# Designing a nanobody against a carboxypeptidase regulatory-like protein

The target is a carboxypeptidase regulatory-like domain-containing protein from *Maioricimonas rarisocia*, possibly represented here by a single domain. The site combines strands, neighbouring loops and an acidic helical segment.

Target sequence: MRCFCLVLALMVTGCSSSPDDAPELVEYTGVVTLDGQPLGDAVVMFHPTQPGLNGAAGQTNADGEFSLVTGNRSGVTPGNYKVTVSRIVTKDGSPVSTDEGMDIEQLRMSGDASESIPDKYSALEQTQLTADITDSPETPPSFELTSS

Starting nanobody (VHH) sequence: QVQLVESGGGSVQAGGSLRLSCAASGTTGRLEAVGWFRQAPGKEREGVAALNVEFDFMYYADSVKGRFTVSLDNAKNTVYLQMNSLKPEDTALYYCAASTKSGEYFASYKDYDYWGQGTQVTVSA

Co-folded model of the target and the binder:
């Protein structure tokens, strides 16, 4: 199959997006609970503490499980991170979908939605959550949050 | 301290294109988030597009998806908004906004610390 590559097939196929300069990413999953219950519809953000790294983020499912992405690529660059967890809700407590990020922005600007997770987890300057990510993550982390 | 200066506004016919620029100066810190907001006469300010630099995410209002593109030139510290297929309802004063603080996934209007003066976009039917 690859031989159809025409021989002049620049096997440089890997250099179209400068993949040699792209960070090496590792697959990373985890679980979030709030007061012992799975926390769904939350955004988990990994803020690098080292210069030059992009952050990674994921959204939790109904079982509180998330997988990290960096930009549009699956995974995260090994390194040290501060972690924040955010779950935006409307005034009646319903979660707001993250699929339409600017729509959430409009709701927040109008006061119709707000952060439901305590600042000690949701605010970068106050977060108590951290993660040290190695080249071979072995155990999915469990971020066990408390509302108090 | 960051200063933001918008440019590139003007008048165009419906279906036309404009490219807005927002030059940031005054700080050595990296921009962590940048956004474009607009306000039409008699309406509330609304978010148009945003770039979360920390996480390399781009967000668009439903009304502009597929027509507008936000981007950042890190070397020039300049944010762009390419506006294609313009409609009369896109007529507004467009503001650039920025934050140098890492923060929330969904930065609200209240989270942006720096604002430009705005540039007028007028789209004729």
């Amino acid at each position: 199959m690859r031989c159809f590559c025409l021989v002049l097939a620049l096997m440089v196929t890997g250099c179209s997006s400068s993949p040699d300069d792209a960070p090496e990413l590792v697959e990373y999953t985890g679980v979030v609970t709030l007061d012992g219950q799975p926390l769904g519809d939350a955004v988990v953000m990994f803020h690098p503490t080292q210069p030059g790294l992009n952050g990674a983020a994921g959204q939790t499912n109904a079982d509180g499980e998330f997988s990290l992405v960096t930009g549009n690529r699956s995974g995260v660059t090994p390194g040290n991170y501060k972690v924040t967890v955010s779950r935006i809700v409307t005034k009646d407590g319903s979660p707001v979908s993250t699929d339409e990020g600017m729509d959430i922005e409009q709701l927040r600007m109008s006061g119709d939605a707000s952060e439901s997770i305590p600042d000690k987890y949701s605010a970068l300057e106050q977060t108590q959550l951290t993660a040290d990510i190695t080249d071979s993550p072995e155990t999915p982390p469990s971020f066990e949050l408390t509302s108090s | 301290q960051v200063q933001l200066v918008e440019s590139g506004g003007g008048s165009v016919q419906a279906g036309g294109s404009l490219r807005l620029s927002c030059a940031a100066s005054g700080t050595t810190g990296r921009l962590e988030a940048v956004g474009w907001f607009r306000q039409a006469p008699g309406k509330e300010r609304e978010g148009v597009a945003a770039l979360n630099v920390e996480f390399d995410f781009m967000y668009y209002a439903d009304s502009v998806k597929g027509r507008f593109t936000v981007s950042l030139d890190n070397a020039k510290n300049t944010v762009y908004l390419q506006m294609n297929s313009l409609k009369p309802e896109d007529t507004a004063l467009y503001y650039c906004a920025a934050s140098t603080k890492s923060g929330e996934y969904f930065a609200s209007y209240k989270d942006y610390d720096y604002w430009g003066q705005g540039t007028q976009v007028t789209v004729s039917a």

Numbering runs sequentially along each chain rather than following an antibody scheme. All structures, and all verdicts on whether a substitution strengthens, weakens or preserves binding, come from computation rather than experiment.

Each mutant is built from, and compared with, the best design so far, called the reference. The first reference is the starting nanobody, which has no reliably modelled position on the target.

## 1. F55E

F55E, in CDR2, is predicted to be deleterious. It replaces an aromatic ring with a negative charge. Neither version docks convincingly, so no particular contact explains the decline, and the reference stands.

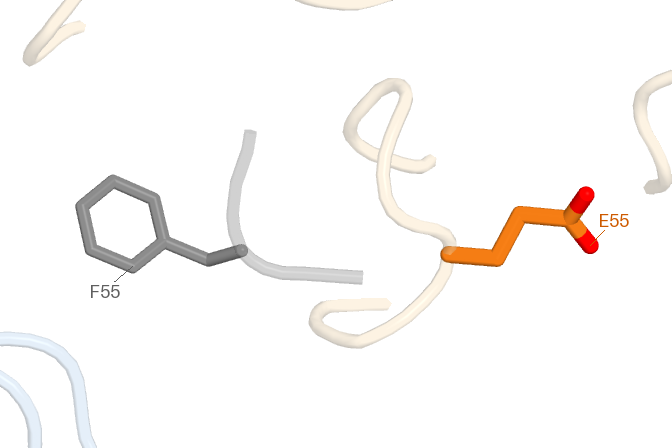
F55E, with the old binder overlaid on the new pose and no target residue near enough to draw; close-ups show old side chains in gray, new ones in orange and target residues in blue. In every panel, a dashed line is a polar contact in that particular model; the text follows the consensus of the predictions, so the two can differ.

## 2. F55Y/E104Q

The prediction for F55Y/E104Q is deleterious. One substitution adds a hydroxyl to the CDR2 ring, and the other removes a charge from CDR3. The binding mode remains uncertain, and the two effects cannot be separated.

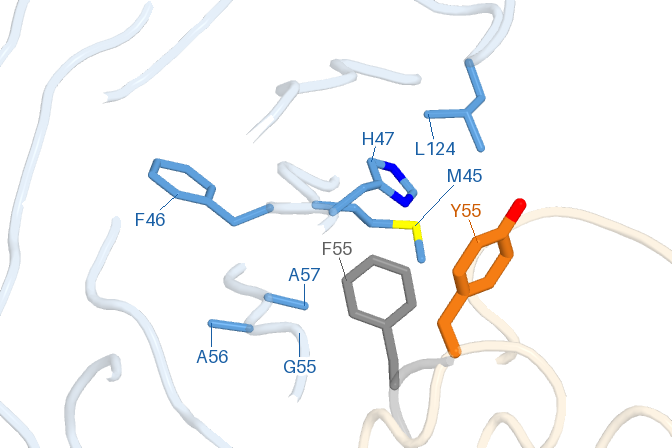
F55Y beside target M45, F46, H47, G55, A56, A57 and L124.

## 3. Y105F/S108P

Y105F/S108P, both in CDR3, is predicted to be deleterious. The pair removes two hydroxyls and restricts the backbone with a proline. Without a dependable pose, the cause is unknown. The starting nanobody remains the reference.

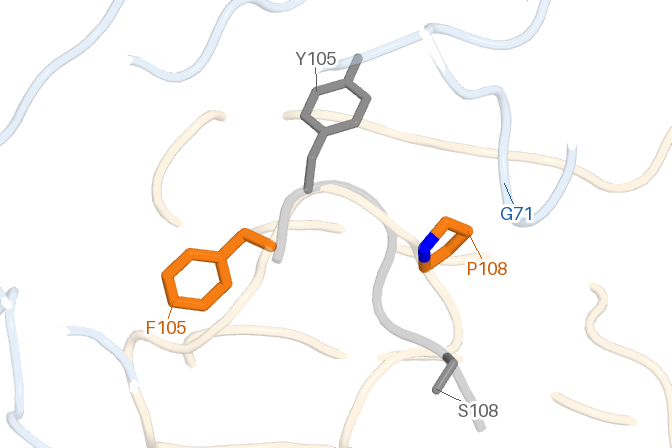
Y105F/S108P near target G71, with the old binder overlaid on the new pose.

## 4. F57L/Y109R

F57L/Y109R is predicted to be strongly beneficial. A credible complex now emerges, yet the new side chains take little part in it: L57 in CDR2 only grazes target M45, and R109 in CDR3 has no consistent partner.

Removing two aromatic rings may let the loops settle differently, although neither substitution can be credited alone. Both are carried forward in the new reference.

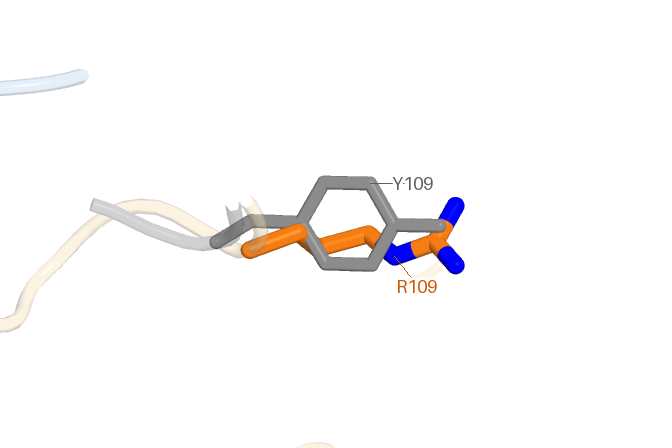
Y109R, with the old binder overlaid on the new pose and no target residue within drawing range.

## 5. E54D/E104F

For E54D/E104F, the predicted effect is strongly deleterious. In the reference, E54 in CDR2 rests against target P48 and forms a backbone-to-backbone hydrogen bond with target G55, while E104 in CDR3 lies against target M45. With one side chain shortened and the other made aromatic, the nanobody no longer has a well-defined pose. The pair is discarded.

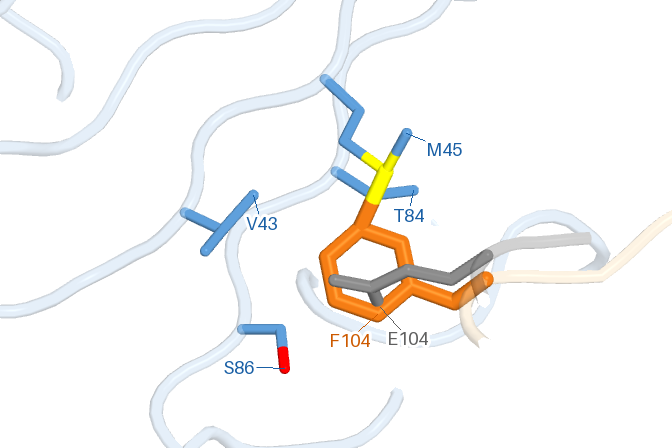
E104F among target V43, M45, T84 and S86.

## 6. E54D

E54D alone is predicted to be strongly deleterious. Again the pose becomes unreliable, so this substitution could account for the previous result without any contribution from E104F. Aspartate keeps the charge of glutamate but is one methylene shorter, which suggests that reach toward target P48 matters. E54 stays.

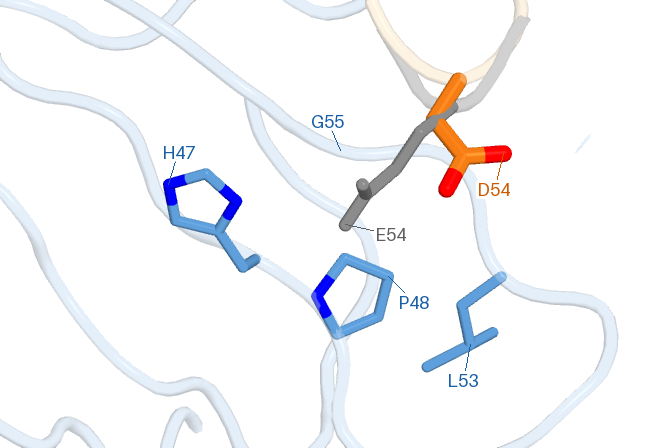
E54D near target H47, P48, L53 and G55.

## 7. E54M/Y105V

The mutant E54M/Y105V is predicted to be deleterious. Methionine preserves both the packing against target P48 and the backbone bond to target G55. In CDR3, however, Y105 had leaned on target I104, whereas valine merely brushes target G101. Loss of the large ring is the likelier cause, though it is not tested alone. The reference is unchanged.

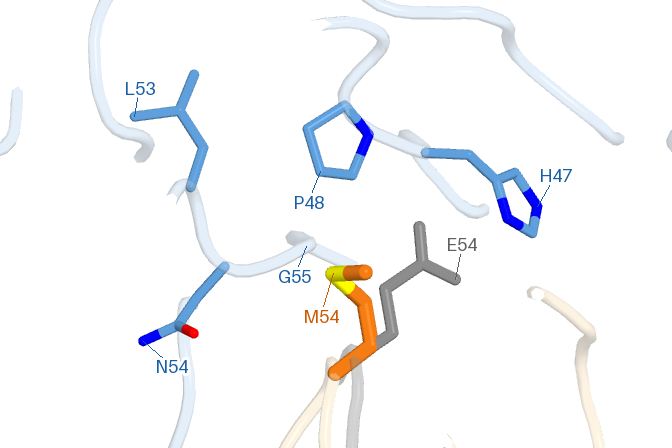
E54M beside target H47, P48, L53, N54 and G55.

## 8. F106Y

A deleterious effect is predicted for F106Y in CDR3. Phenylalanine makes only glancing contact with target M102, while tyrosine packs against target I88, T98 and I104, and binder Y105 gains contact with target V43.

Elsewhere, binder D62 loses its backbone hydrogen bond to target D103, and binder E104 leaves target M45. The added hydroxyl may shift the whole fit, so that closer local packing comes at a net cost. F106 is retained.

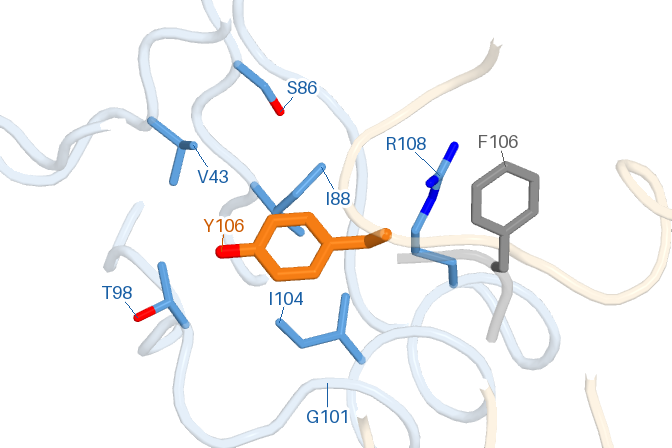
F106Y with target V43, S86, I88, T98, G101, I104 and R108, the old binder overlaid on the new pose.

## 9. R30F/V53S

R30F/V53S is predicted to be strongly deleterious. R30 in CDR1 packs against target G52 and hydrogen-bonds to the backbone of target G52 and L53; V53 in CDR2 only skims target N54. The mutant has no trustworthy pose and is dropped. A phenyl ring cannot donate the hydrogen bonds that arginine does, a plausible cause, but V53S may also contribute.

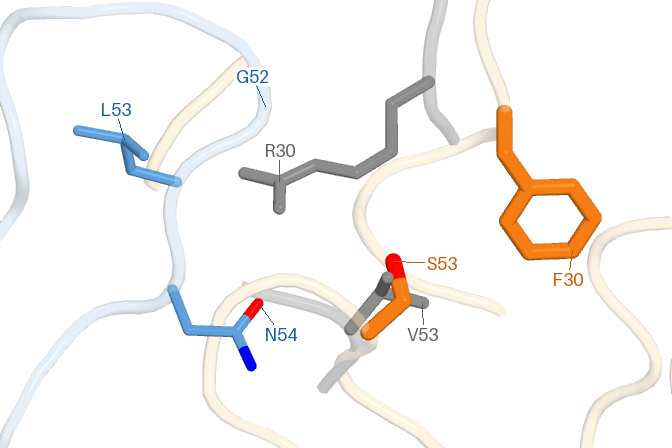
R30F/V53S near target G52, L53 and N54, with the mutant overlaid on the reference pose.

## 10. E54L

E54L is predicted to be neutral. Leucine keeps the contact with target P48 and the backbone bond to target G55. It adds packing against target N54, while binder R30 loses its bond to target L53.

The charge at binder position 54 therefore seems dispensable. Glutamate, methionine and leucine all offer more nonpolar surface than aspartate, which would suit the proline ring. With no net gain, the reference keeps E54.

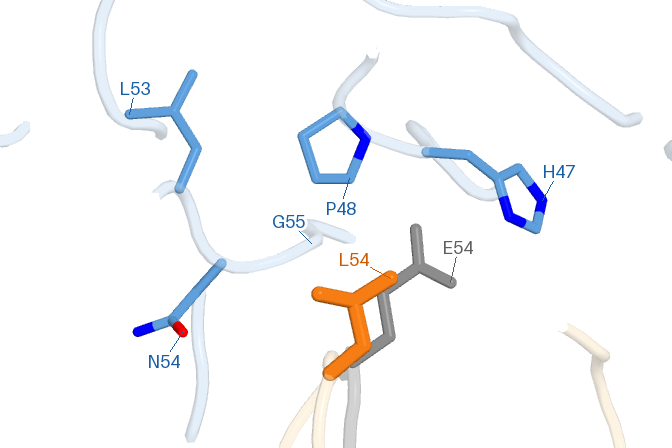
E54L beside target H47, P48, L53, N54 and G55.

## 11. R30N/A50E

The predicted outcome of R30N/A50E is strongly deleterious. No convincing pose survives, and both substitutions are suspect. Asparagine may be too short to reach the target G52 and L53 backbone as R30 does. In CDR2, A50 packs against target M102, where a larger, charged glutamate is probably a poor fit. Neither is kept.

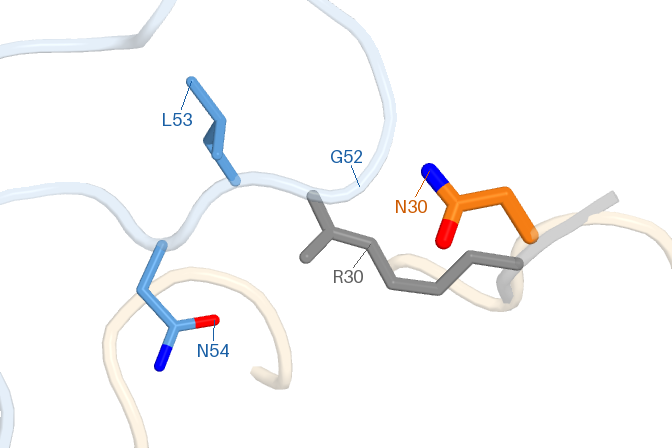
R30N near target G52, L53 and N54, with the mutant overlaid on the reference pose.

## 12. A107T

A107T, in CDR3, is predicted to be strongly beneficial. Threonine packs against target M102, as alanine did, and the gains appear elsewhere. Framework residue F37 now also contacts that methionine, framework Y60 forms a backbone-to-backbone hydrogen bond with it, and binder E104 hydrogen-bonds to target H47.

The slightly larger, branched side chain may seat M102 more snugly and so align the surrounding interface. This mutant becomes the reference.

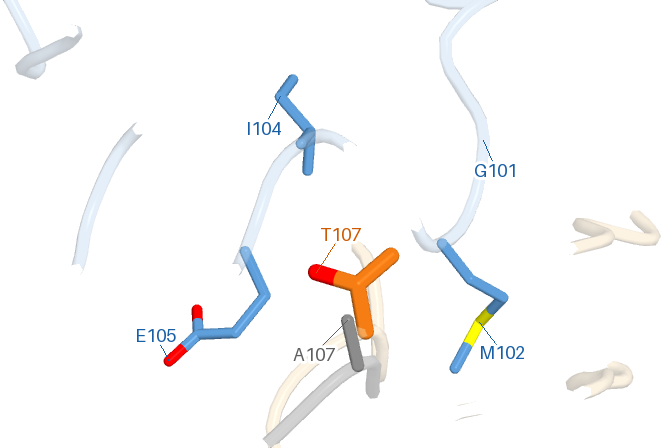
A107T among target G101, M102, I104 and E105.

## 13. G103S/K110S

G103S/K110S, both in CDR3, is predicted to be strongly deleterious. Local contacts hardly change: binder position 103 still grazes target H47 and L124, and position 110 still has no regular partner.

Binder T107 gains target G101, but binder A50 and Y60 lose their contacts with target M102, and the bond from binder E104 to target H47 disappears. An altered loop shape, perhaps from losing the flexible glycine, could explain this, though either substitution may be responsible. The reference stands.

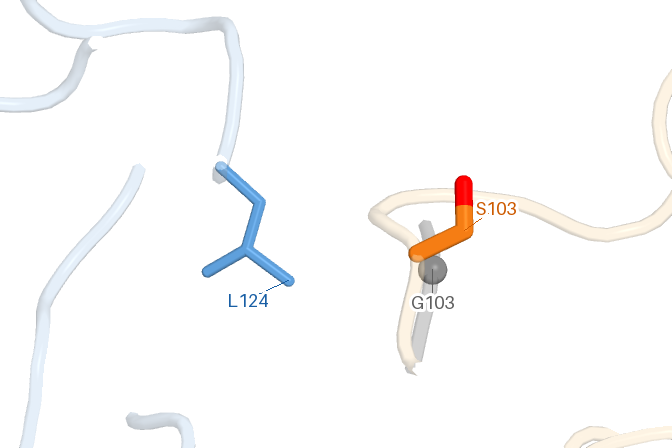
G103S beside target L124.

## 14. E54D/K110S

For E54D/K110S, the prediction is strongly deleterious. Aspartate retains the backbone bond to target G55 but no longer packs against target P48, consistent with insufficient reach. S110, like the lysine, makes no lasting contact, and its share of the effect is unknown.

The nanobody also loses the R30 bond to target L53, the E104 bond to target H47 and the S108 packing against target E105. Binder D62 now packs against target D103 and approaches the like charge of target E100. The pair is rejected.

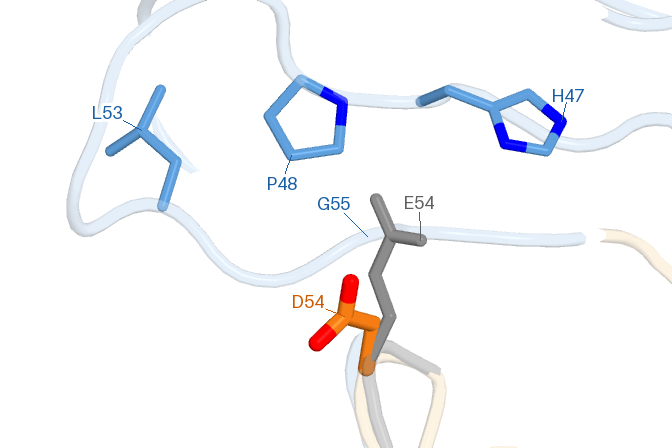
E54D with target H47, P48, L53 and G55.

## 15. D56L

D56L, in CDR2, is predicted to be deleterious. Leucine keeps the contact with target G71 and adds one with target N54. Binder E54 gains a backbone hydrogen bond to target N54, and binder T107 touches target G101. However, the backbone bond between binder Y60 and target M102 is lost, which may outweigh these additions. D56 stays.

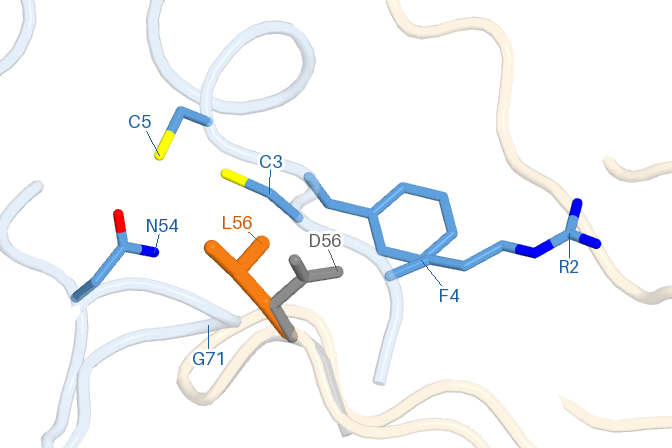
D56L near target R2, C3, F4, C5, N54 and G71.

## 16. A33I

A33I, in CDR1, is predicted to be strongly deleterious. Neither side chain consistently touches the target, yet three hydrogen bonds vanish: binder D62 to target D103, binder K65 to target D99, and binder E104 to target H47. The bulkier isoleucine may crowd neighbouring loops and disturb the interface indirectly. A33 is retained.

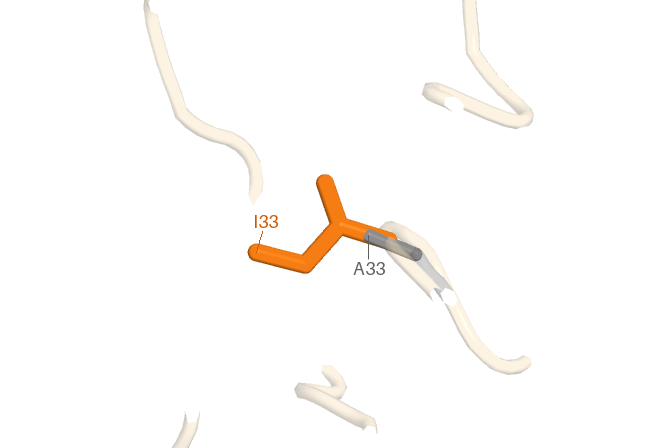
A33I, with no target residue close enough to show.

## The resulting design

The best design is mutant 12, carrying F57L/A107T/Y109R. Its predicted binding is far better than that of the starting nanobody, although the modelled interface is only moderately certain.

Final sequence: QVQLVESGGGSVQAGGSLRLSCAASGTTGRLEAVGWFRQAPGKEREGVAALNVEFDLMYYADSVKGRFTVSLDNAKNTVYLQMNSLKPEDTALYYCAASTKSGEYFTSRKDYDYWGQGTQVTVSA

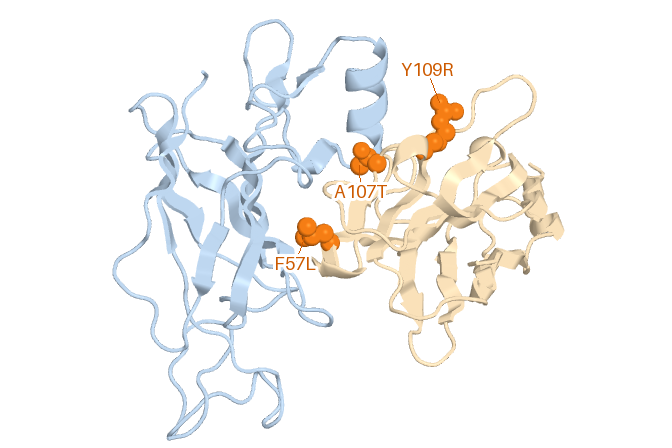
The final complex, with the target in pale blue, the binder in pale orange and the substituted side chains as orange spheres.

## What this target wants from a binder

The predictions favor a close, largely nonpolar fit around target M102, supplied by binder F37, a small A50, Y59 and T107, where threonine outperforms alanine. Binder Y60 secures the target backbone there, while binder D62, K65 and S108 hydrogen-bond to target D103, D99 and E105 respectively.

Across the strands, the model places the aromatic binder F55 against target M45, F46, H47 and A56. Binder E104 provides hydrogen bonds to target H47 and T84, and binder Y105 combines a bond to target S86 with packing against target I88. At the loops, the predictions favor a long hydrogen-bond donor, R30, toward target L53 and N54, and glutamate or leucine at binder position 54 against target P48.

They argue against aspartate at binder position 54, glutamate at 55, leucine at 56, tyrosine at 106 and added bulk at 33. Replacing binder R30, A50 or G103 also looks risky, although each is changed only as part of a pair. Extra local packing appears to be a poor trade when it costs the hydrogen bonds to target H47 or the helical segment.